Student: The target is a bacterial cytoplasmic protein, or possibly one domain of it. Its site combines acidic strands and loops with a patch of hydrophobic side chains.

Target sequence: MRLAHQQSDYVRAHRHCMENRVEVEASALCGCFYCMSIYPPSEIVDWIDDKEALTADCPRCGIDAVIGSASGFPITSEFLNLMNEHWFEGHRSSDRV

Starting minibinder, 90 residues: SMKMNKKKIRKLIRKVEKLSRQILYYTISPEKAASPAGMFKRHLRKFRKDMKNATSSAQLRKLIRKIQNFIRIAQALLQRVMAKYAAANQ

The predicted pose of the binder on its target:
């Protein structure tokens, strides 16, 4: 009953999209909360220099909005949409292609 | 030419910088502003590094396409934050 998404989970998950190479590479699945794509970490080919570690770039849309399942947060369409609504105001790659 | 492509990239980078300032201006919540601020900072750093390190026109043309795609995304985000800003100031 308290195991569904909490109101603050999508805020707490945000730090996992930064300096996340180790966590992402340890994950079974990754998801981008900008374009809503879900894929294994092996699809990630671009990494951005950050302060302490590299940050994943989404291989589908090119935005650094990727979280991995090793974060402990669910990599599902529902959870990624909550993050999208909060962090990107509901905007995503909506160009119908 | 590499020189022409770098000139175009510098123009695109200036547009990204302008979009960053606009999005941050219209973003009401400091919590929400932190996400786009980090995104712009990291991508601008990478765009400048990639332009500096490119050794072929093909690499620069690929970079142009990446920056243009980023601008398209940033422009759409700007429209959303401007709409929310206008609604909050009704």
């Amino acid at each position: 009953m308290r195991l569904a998404h909490q109101q603050s989970d999508y805020v707490r998950a945000h730090r996992h999209c930064m300096e996340n190479r180790v966590e992402v590479e340890a994950s079974a699945l990754c998801g981008c909360f900008y374009c809503m794509s879900i894929y294994p970490p092996s699809e990630i080919v671009d990494w951005i220099d950050d302060k302490e570690a590299l940050t994943a770039d989404c291989p589908r849309c090119g935005i650094d909005a990727v979280i991995g399942s090793a974060s402990g947060f669910p990599i599902t369409s529902e959870f990624l949409n909550l993050m999208n609504e909060h962090w990107f105001e509901g905007h995503r790659s909506s160009d119908r292609v | 030419s590499m020189k022409m492509n770098k000139k175009k990239i510098r123009k695109l980078i200036r547009k990204v910088e302008k979009l960053s300032r606009q999005i941050l201006y219209y973003t009401i919540s400091p919590e929400k502003a932190a996400s786009p601020a980090g995104m712009f900072k990291r991508h601008l750093r990478k765009f400048r590094k990639d332009m500096k390190n490119a050794t072929s026109s093909a690499q620069l043309r690929k970079l142009i396409r990446k920056i243009q795609n980023f601008i398209r995304i940033a422009q759409a985000l700007l429209q959303r934050v401007m709409a929310k800003y206008a609604a909050a100031n009704q």

How do they meet?

Tutor: Every structure and binding outcome here is computed, and none is measured. On binder helix 2, Arg42 and Lys49 pair with target aspartates, while Ser35 sits against target His14 and Trp87. Helix 3 lays Phe70, Ile73 and Leu77 across the patch formed by target Tyr34, Ile63 and Phe88.

Student: After the binder mutations Arg14Lys, Ala37Lys and Arg48Lys, does it bind more or less avidly?

Tutor: Apparently neither; predicted binding is about the same. Position 14 on helix 1 and positions 37 and 48 on helix 2 make no lasting target contact before or after. The starting design remains the best so far.

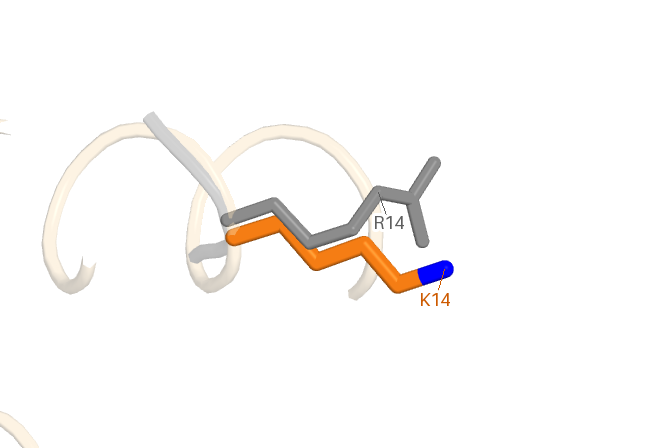
Arg14Lys, with the old side chain gray and the new one orange; target residues, blue in close-ups, are too distant to appear. Dashes in these pictures mark polar contacts in a single prediction; the description keeps to bonds found in a majority of the models.

Student: What do Glu31Met, Arg72Lys and Ile73Thr do to complex formation?

Tutor: It is predicted to be disfavoured, so they are dropped. Met31 rests on target Trp87, which glutamate only grazed, and position 72 stays free. Thr73 keeps isoleucine's neighbours, target Tyr34 and Ile63, and adds a backbone hydrogen bond to Tyr34, but binder Asn69 loses its bond to target Cys61. A small polar residue may suit the hydrophobic patch poorly, though this step doesn't isolate it.

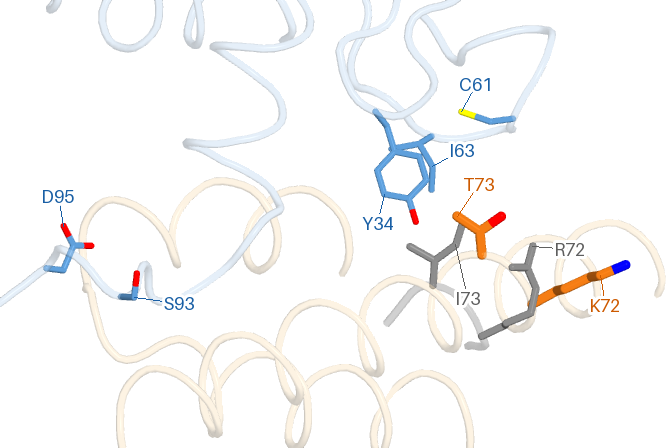
Ile73Thr and Arg72Lys, with target Tyr34, Cys61, Ile63 and Asp95.

Student: What is the expected effect of Ser35Thr, Met39Asn and Arg72Tyr?

Tutor: They are expected to diminish binding greatly, and no reliable complex emerges. Ser35 originally hydrogen-bonds to target His14, Met39 lies against target Ile63 and Asp64, and Arg72 has no regular partner. Threonine might crowd the first spot, and asparagine might leave the second poorly covered.

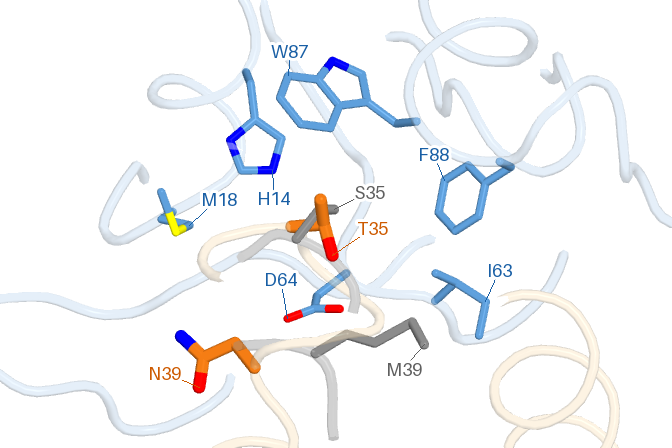
Ser35Thr and Met39Asn, with target His14, Ile63, Asp64 and Trp87.

Student: With Lys32Met, Leu77Tyr and Lys84Arg, does the starting design bind more or less avidly?

Tutor: Less avidly, the prediction suggests. Both original lysines form salt bridges with target Glu89, and Leu77 touches target Phe88. Methionine removes a charge and tyrosine adds bulk, but the variant's placement is too uncertain to show which matters.

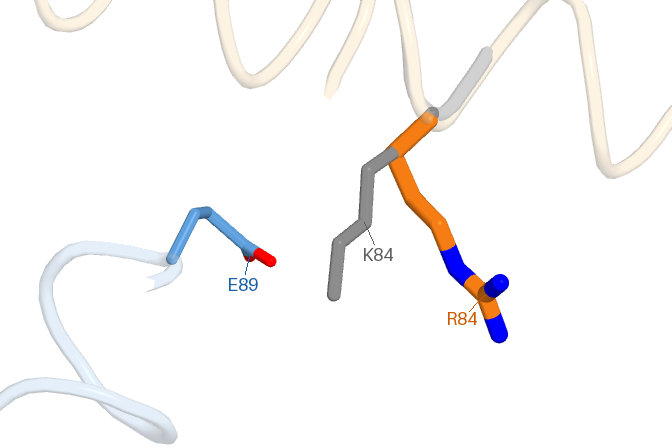
Lys84Arg beside target Glu89, with the variant overlaid on the earlier pose.

Student: Predict how Met39Ile, Arg42Glu and Lys66Glu affect complex formation.

Tutor: It is predicted to be strongly disfavoured, with no dependable binding arrangement. Arg42 bridges target Asp50 and Asp64, and Lys66 lies near target Asp46, so glutamates would plausibly be repelled. The contribution of Met39Ile can't be separated from these charge reversals.

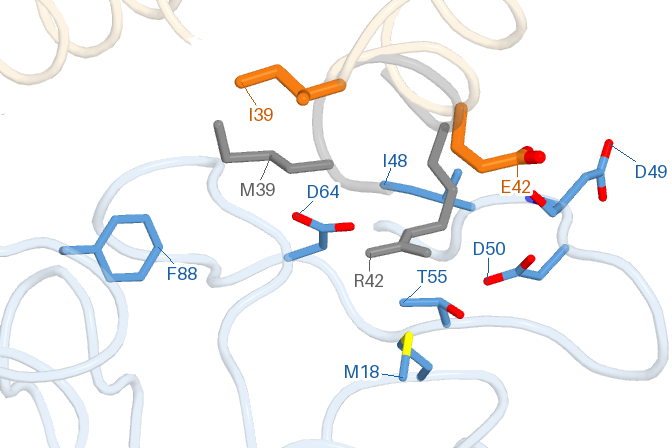
Arg42Glu and Met39Ile overlaid on the earlier pose, with target Ile48, Asp50, Asp64 and Phe88.

Student: What should I expect from Arg45Gln, Asn69Tyr and Ala76Val?

Tutor: They are expected to diminish binding. Arg45 and Asn69 hydrogen-bond to the target backbone at Asp49 and Cys61, respectively. Gln45 only brushes Asp49, Tyr69 leans on Cys61 without the bond, and Val76 loses alanine's contact with target His91. Any of these losses could contribute, and the starting design still stands.

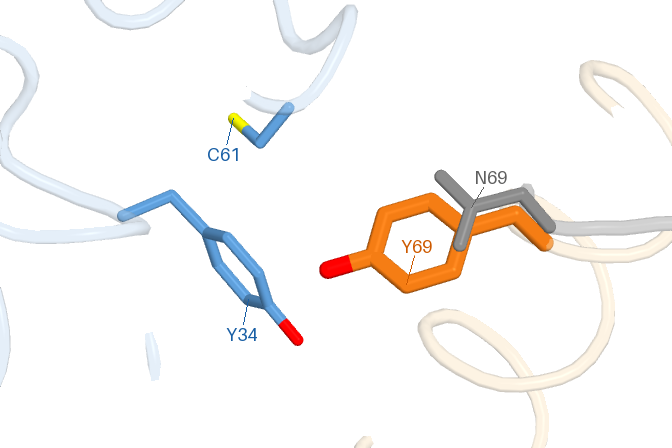
Asn69Tyr, with target Tyr34 and Cys61.

Student: After Arg48Lys, Asp50Arg and Asn69Ser, is binding more or less avid?

Tutor: More avid, as modelled, and all three carry forward into the best design so far. Binder Asp50 had no partner, whereas Arg50 forms a salt bridge with target Asp46. Ser69 bonds to the backbone of target Arg96 instead of Cys61, and position 48 stays free. Binder Lys46 also gains a bridge to target Asp57, while binder Lys66 and Phe70 meet target Val97. Replacing an acid with a base beside an acidic surface is a plausible cause, though it isn't tested alone.

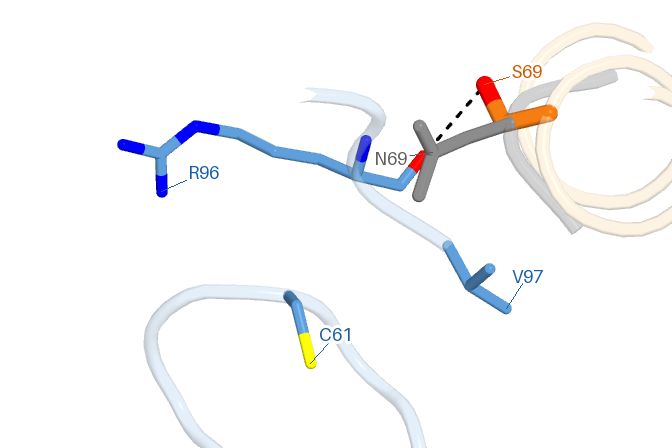
Asn69Ser, with target Cys61, Arg96 and Val97.

Student: From that design, how do Met39Gln, Ser69Glu and Val81Ala affect complex formation?

Tutor: It is predicted to be heavily disfavoured, leaving the new contacts unclear. In the best design so far, Met39 rests on target Phe88, Ser69 bonds to target Arg96, and Val81 skims target Glu89. Polar glutamine may be a poor neighbour for the aromatic ring, and glutamate adds negative charge near an acidic site.

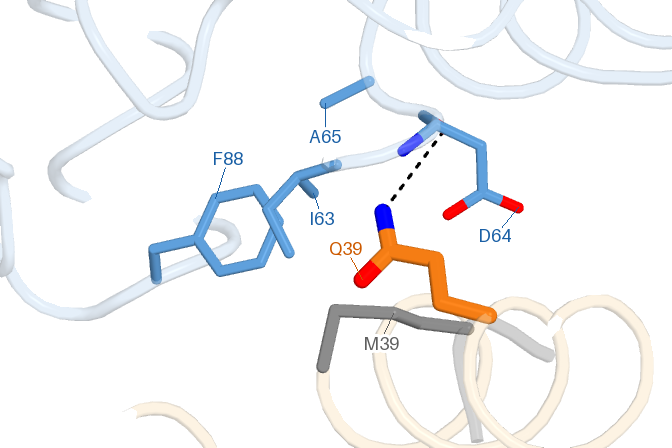
Met39Gln, with target Ile63, Asp64 and Phe88.

Student: What is the expected effect of Lys32Ile, Leu77Arg and Arg80Glu?

Tutor: Binding is expected to fall sharply, and the binder finds no convincing position. Lys32 and Arg80 both engage target Glu89, so this step removes positive charges there and adds a negative one. It also puts a charge where Leu77 meets target Phe88. Each could be costly.

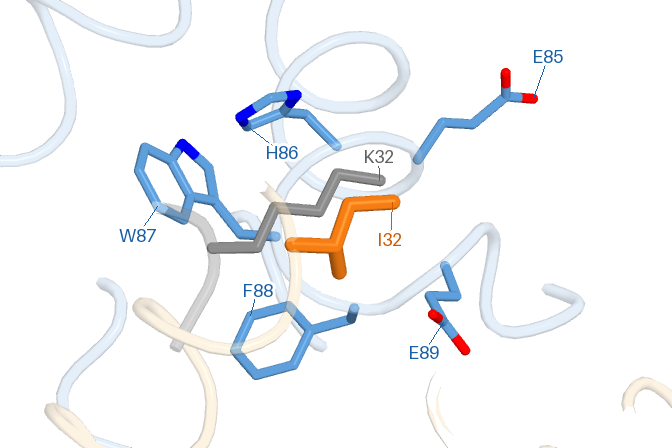
Lys32Ile, with target His86, Trp87 and Glu89.

Student: Do Lys32Tyr, Met39Ile and Ile73Asn make it bind more or less avidly?

Tutor: Far less avidly, by prediction, with no trustworthy complex to inspect. Tyrosine can't reproduce Lys32's salt bridge to target Glu89, while position 39 stays hydrophobic. Asparagine puts a polar group where Ile73 covers target Tyr34 and Ile63. That echoes the Ile73Thr step, although both include other mutations.

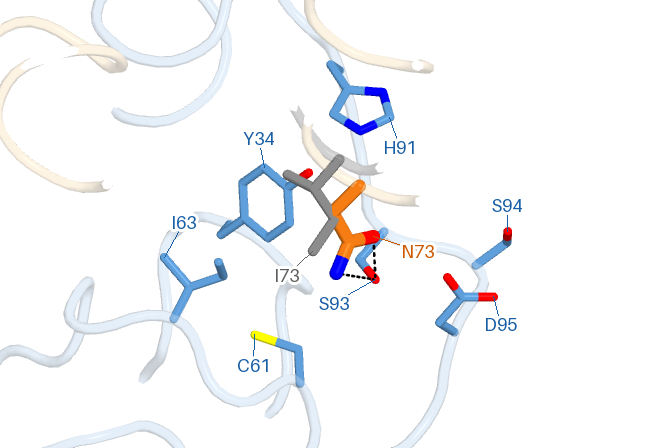
Ile73Asn, with target Tyr34, Ile63 and Asp95.

Student: Predict complex formation with Lys32Leu, Ser35Phe and Met39Tyr.

Tutor: It is predicted to be strongly disfavoured, and the bound geometry is unresolved. Little Ser35 fits against target His14 and Trp87, with Met39 nearby on target Phe88, so two aromatic replacements may not fit. Leucine also removes the charge facing target Glu89.

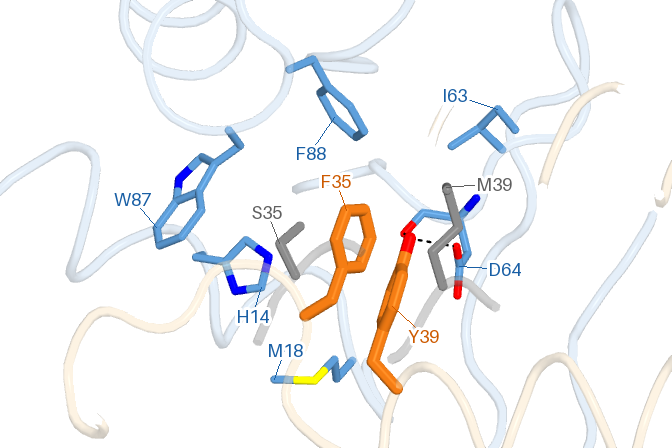
Ser35Phe and Met39Tyr, with target His14, Trp87 and Phe88.

Student: How should Lys32Gly, Arg45Gln and Phe47His affect binding?

Tutor: They are expected to diminish it greatly. Position 32 loses target His86 and Glu89, position 45 loses target Asp49, and position 47 loses target Val97. The binder shifts, and its Ser35 leaves target His14. A new bridge from binder Lys46 to target Asp50 apparently doesn't compensate. Glycine may also loosen helix 2.

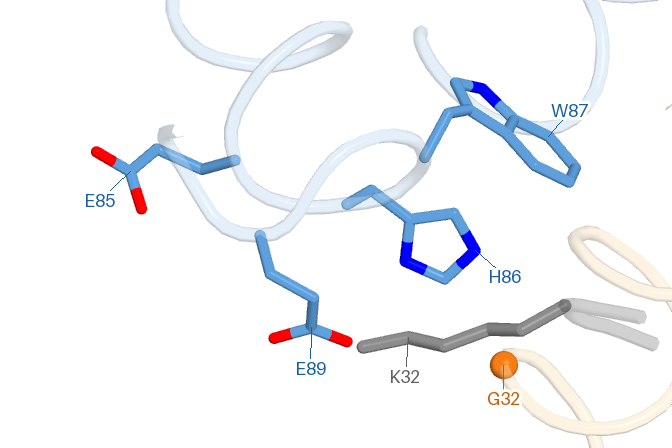
Lys32Gly, with target His86, Trp87 and Glu89.

Student: After Glu31Leu, Ser69Asn and Lys84Ala, does it bind more or less avidly?

Tutor: Less avidly, according to the model. Position 31 trades contact with target Val11 for a faint touch on Trp87, and Ala84 gives up the salt bridge to target Glu89. Asn69 returns to target Cys61, while contacts with target Asp95 and Val97 disappear and binder Lys66 gains a bridge to target Asp46. No single cause stands out.

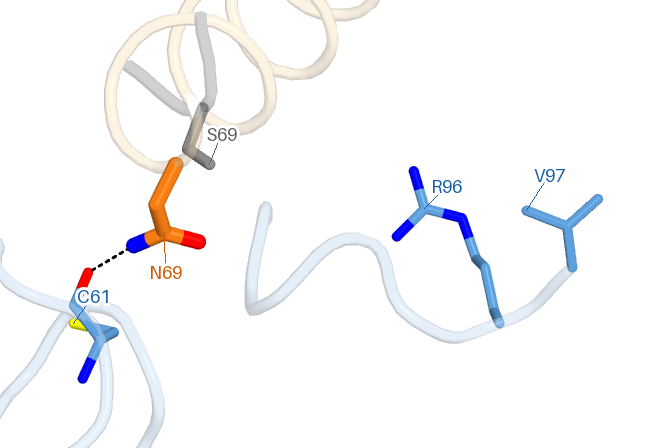
Ser69Asn, with target Cys61, Arg96 and Val97.

Student: What happens to complex formation with Glu31Asn, Arg50Ala and Arg80Glu?

Tutor: It is predicted to be greatly disfavoured, with no credible docking. Alanine can't keep Arg50's bridge to target Asp46, and Glu80 may be repelled by target Glu89, whose backbone Arg80 bonds to. The effect of replacing Glu31, beside target Val11, is unclear. The best design so far still carries just Arg48Lys, Asp50Arg and Asn69Ser.

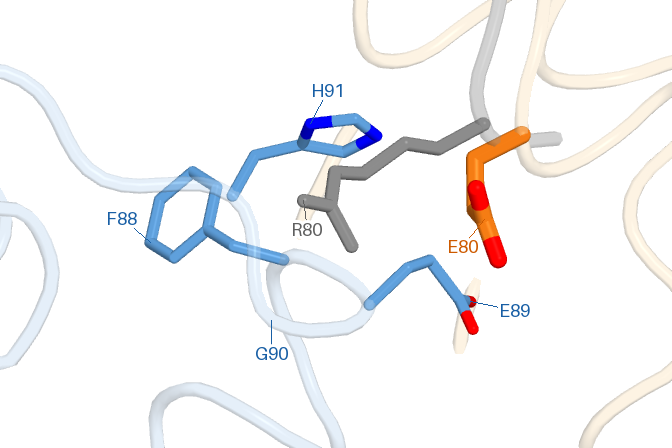
Arg80Glu, with target Glu89, Gly90 and His91.

Student: What is the expected effect of Pro36Lys, Met39Ile and Ser69Asn?

Tutor: They are expected to enhance binding greatly, and all are kept. Pro36 had no stable contact, but Lys36 bonds to the backbone of target Trp87 and bridges to Glu89, as binder Lys32 gives up that bridge. Ile39 keeps methionine's contact with target Phe88, Asn69 returns from target Arg96 to Cys61, and binder Lys46 and Lys66 both pair with target Asp46.

Lys36 is a tempting explanation, since removing proline may also steady the helix, but it isn't isolated. Met39Ile and Ser69Asn both appear in losing steps too, so a poor combination doesn't condemn each member.

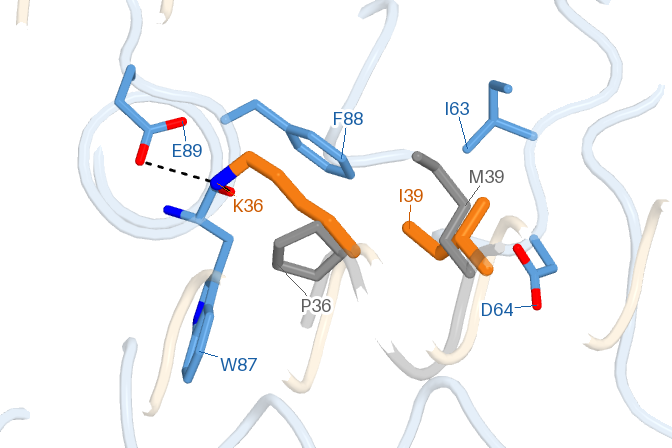
Met39Ile and Pro36Lys, with target Ile63, Trp87, Phe88 and Glu89.

Student: With Glu31Lys, Lys46Arg and Lys84Arg added, does it bind more or less avidly?

Tutor: Much less avidly, the prediction says, so they are dropped. Lys31 loses glutamate's hydrogen bond to target His86 and its contact with Trp87. Position 46 switches from target Asp46 and Asp57 to Asp50 and Asp64, while binder Arg42 loses its bridge to Asp50 and its contact with target Ile48. The two arginines may be competing. Arg84 adds bridges to target Glu85 and Glu89, apparently without making up the loss.

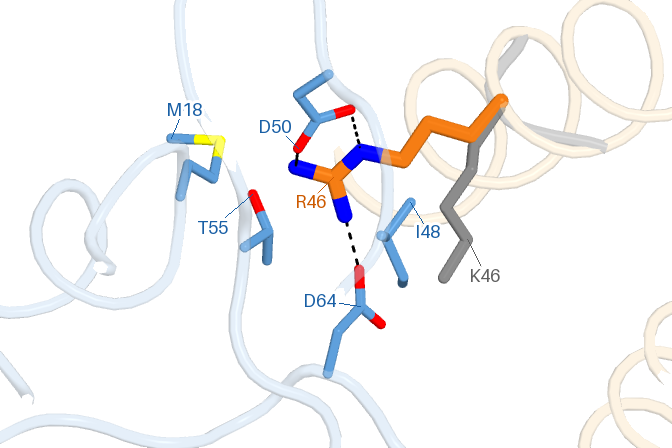
Lys46Arg, with target Ile48, Asp50 and Asp64, and the old binder overlaid on the new pose.

Student: Which design is best overall?

Tutor: The one carrying Pro36Lys, Met39Ile, Arg48Lys and Asp50Arg, with Asn69 restored. It is predicted to bind far better than the start.

Final sequence: SMKMNKKKIRKLIRKVEKLSRQILYYTISPEKAASKAGIFKRHLRKFKKRMKNATSSAQLRKLIRKIQNFIRIAQALLQRVMAKYAAANQ

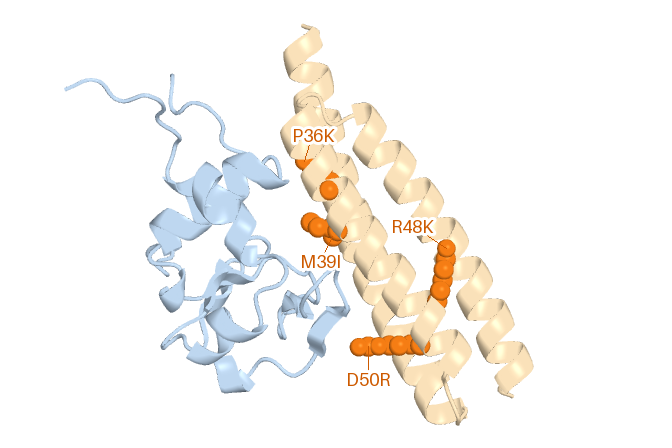
The final complex, with the target pale blue, the binder pale orange and side chains that differ from the start as orange spheres.

Student: What does this target want from a binder?

Tutor: The predictions favour well-placed positive charges: Arg42 at target Asp50 and Asp64, Lys46, Arg50 and Lys66 around target Asp46, Lys49 at target Asp49, and Lys36 at target Glu89. They favour hydrophobic side chains at binder positions 39, 70, 73 and 77, covering target Tyr34, Ile63 and Phe88. Hydrogen bonds from the binder's small Ser35, along with Glu31, Lys32, His43, Arg45 and Asn69, complete the interface.

They argue against acids at binder positions 42, 66 and 80, polar residues at 39, 73 and 77, bulk at 35, and uncharged replacements for Lys32 or Arg45. Extra positive charge isn't automatically helpful, as the step with Lys31 and Arg46 suggests. Because the mutations come in groups, each preference remains an inference.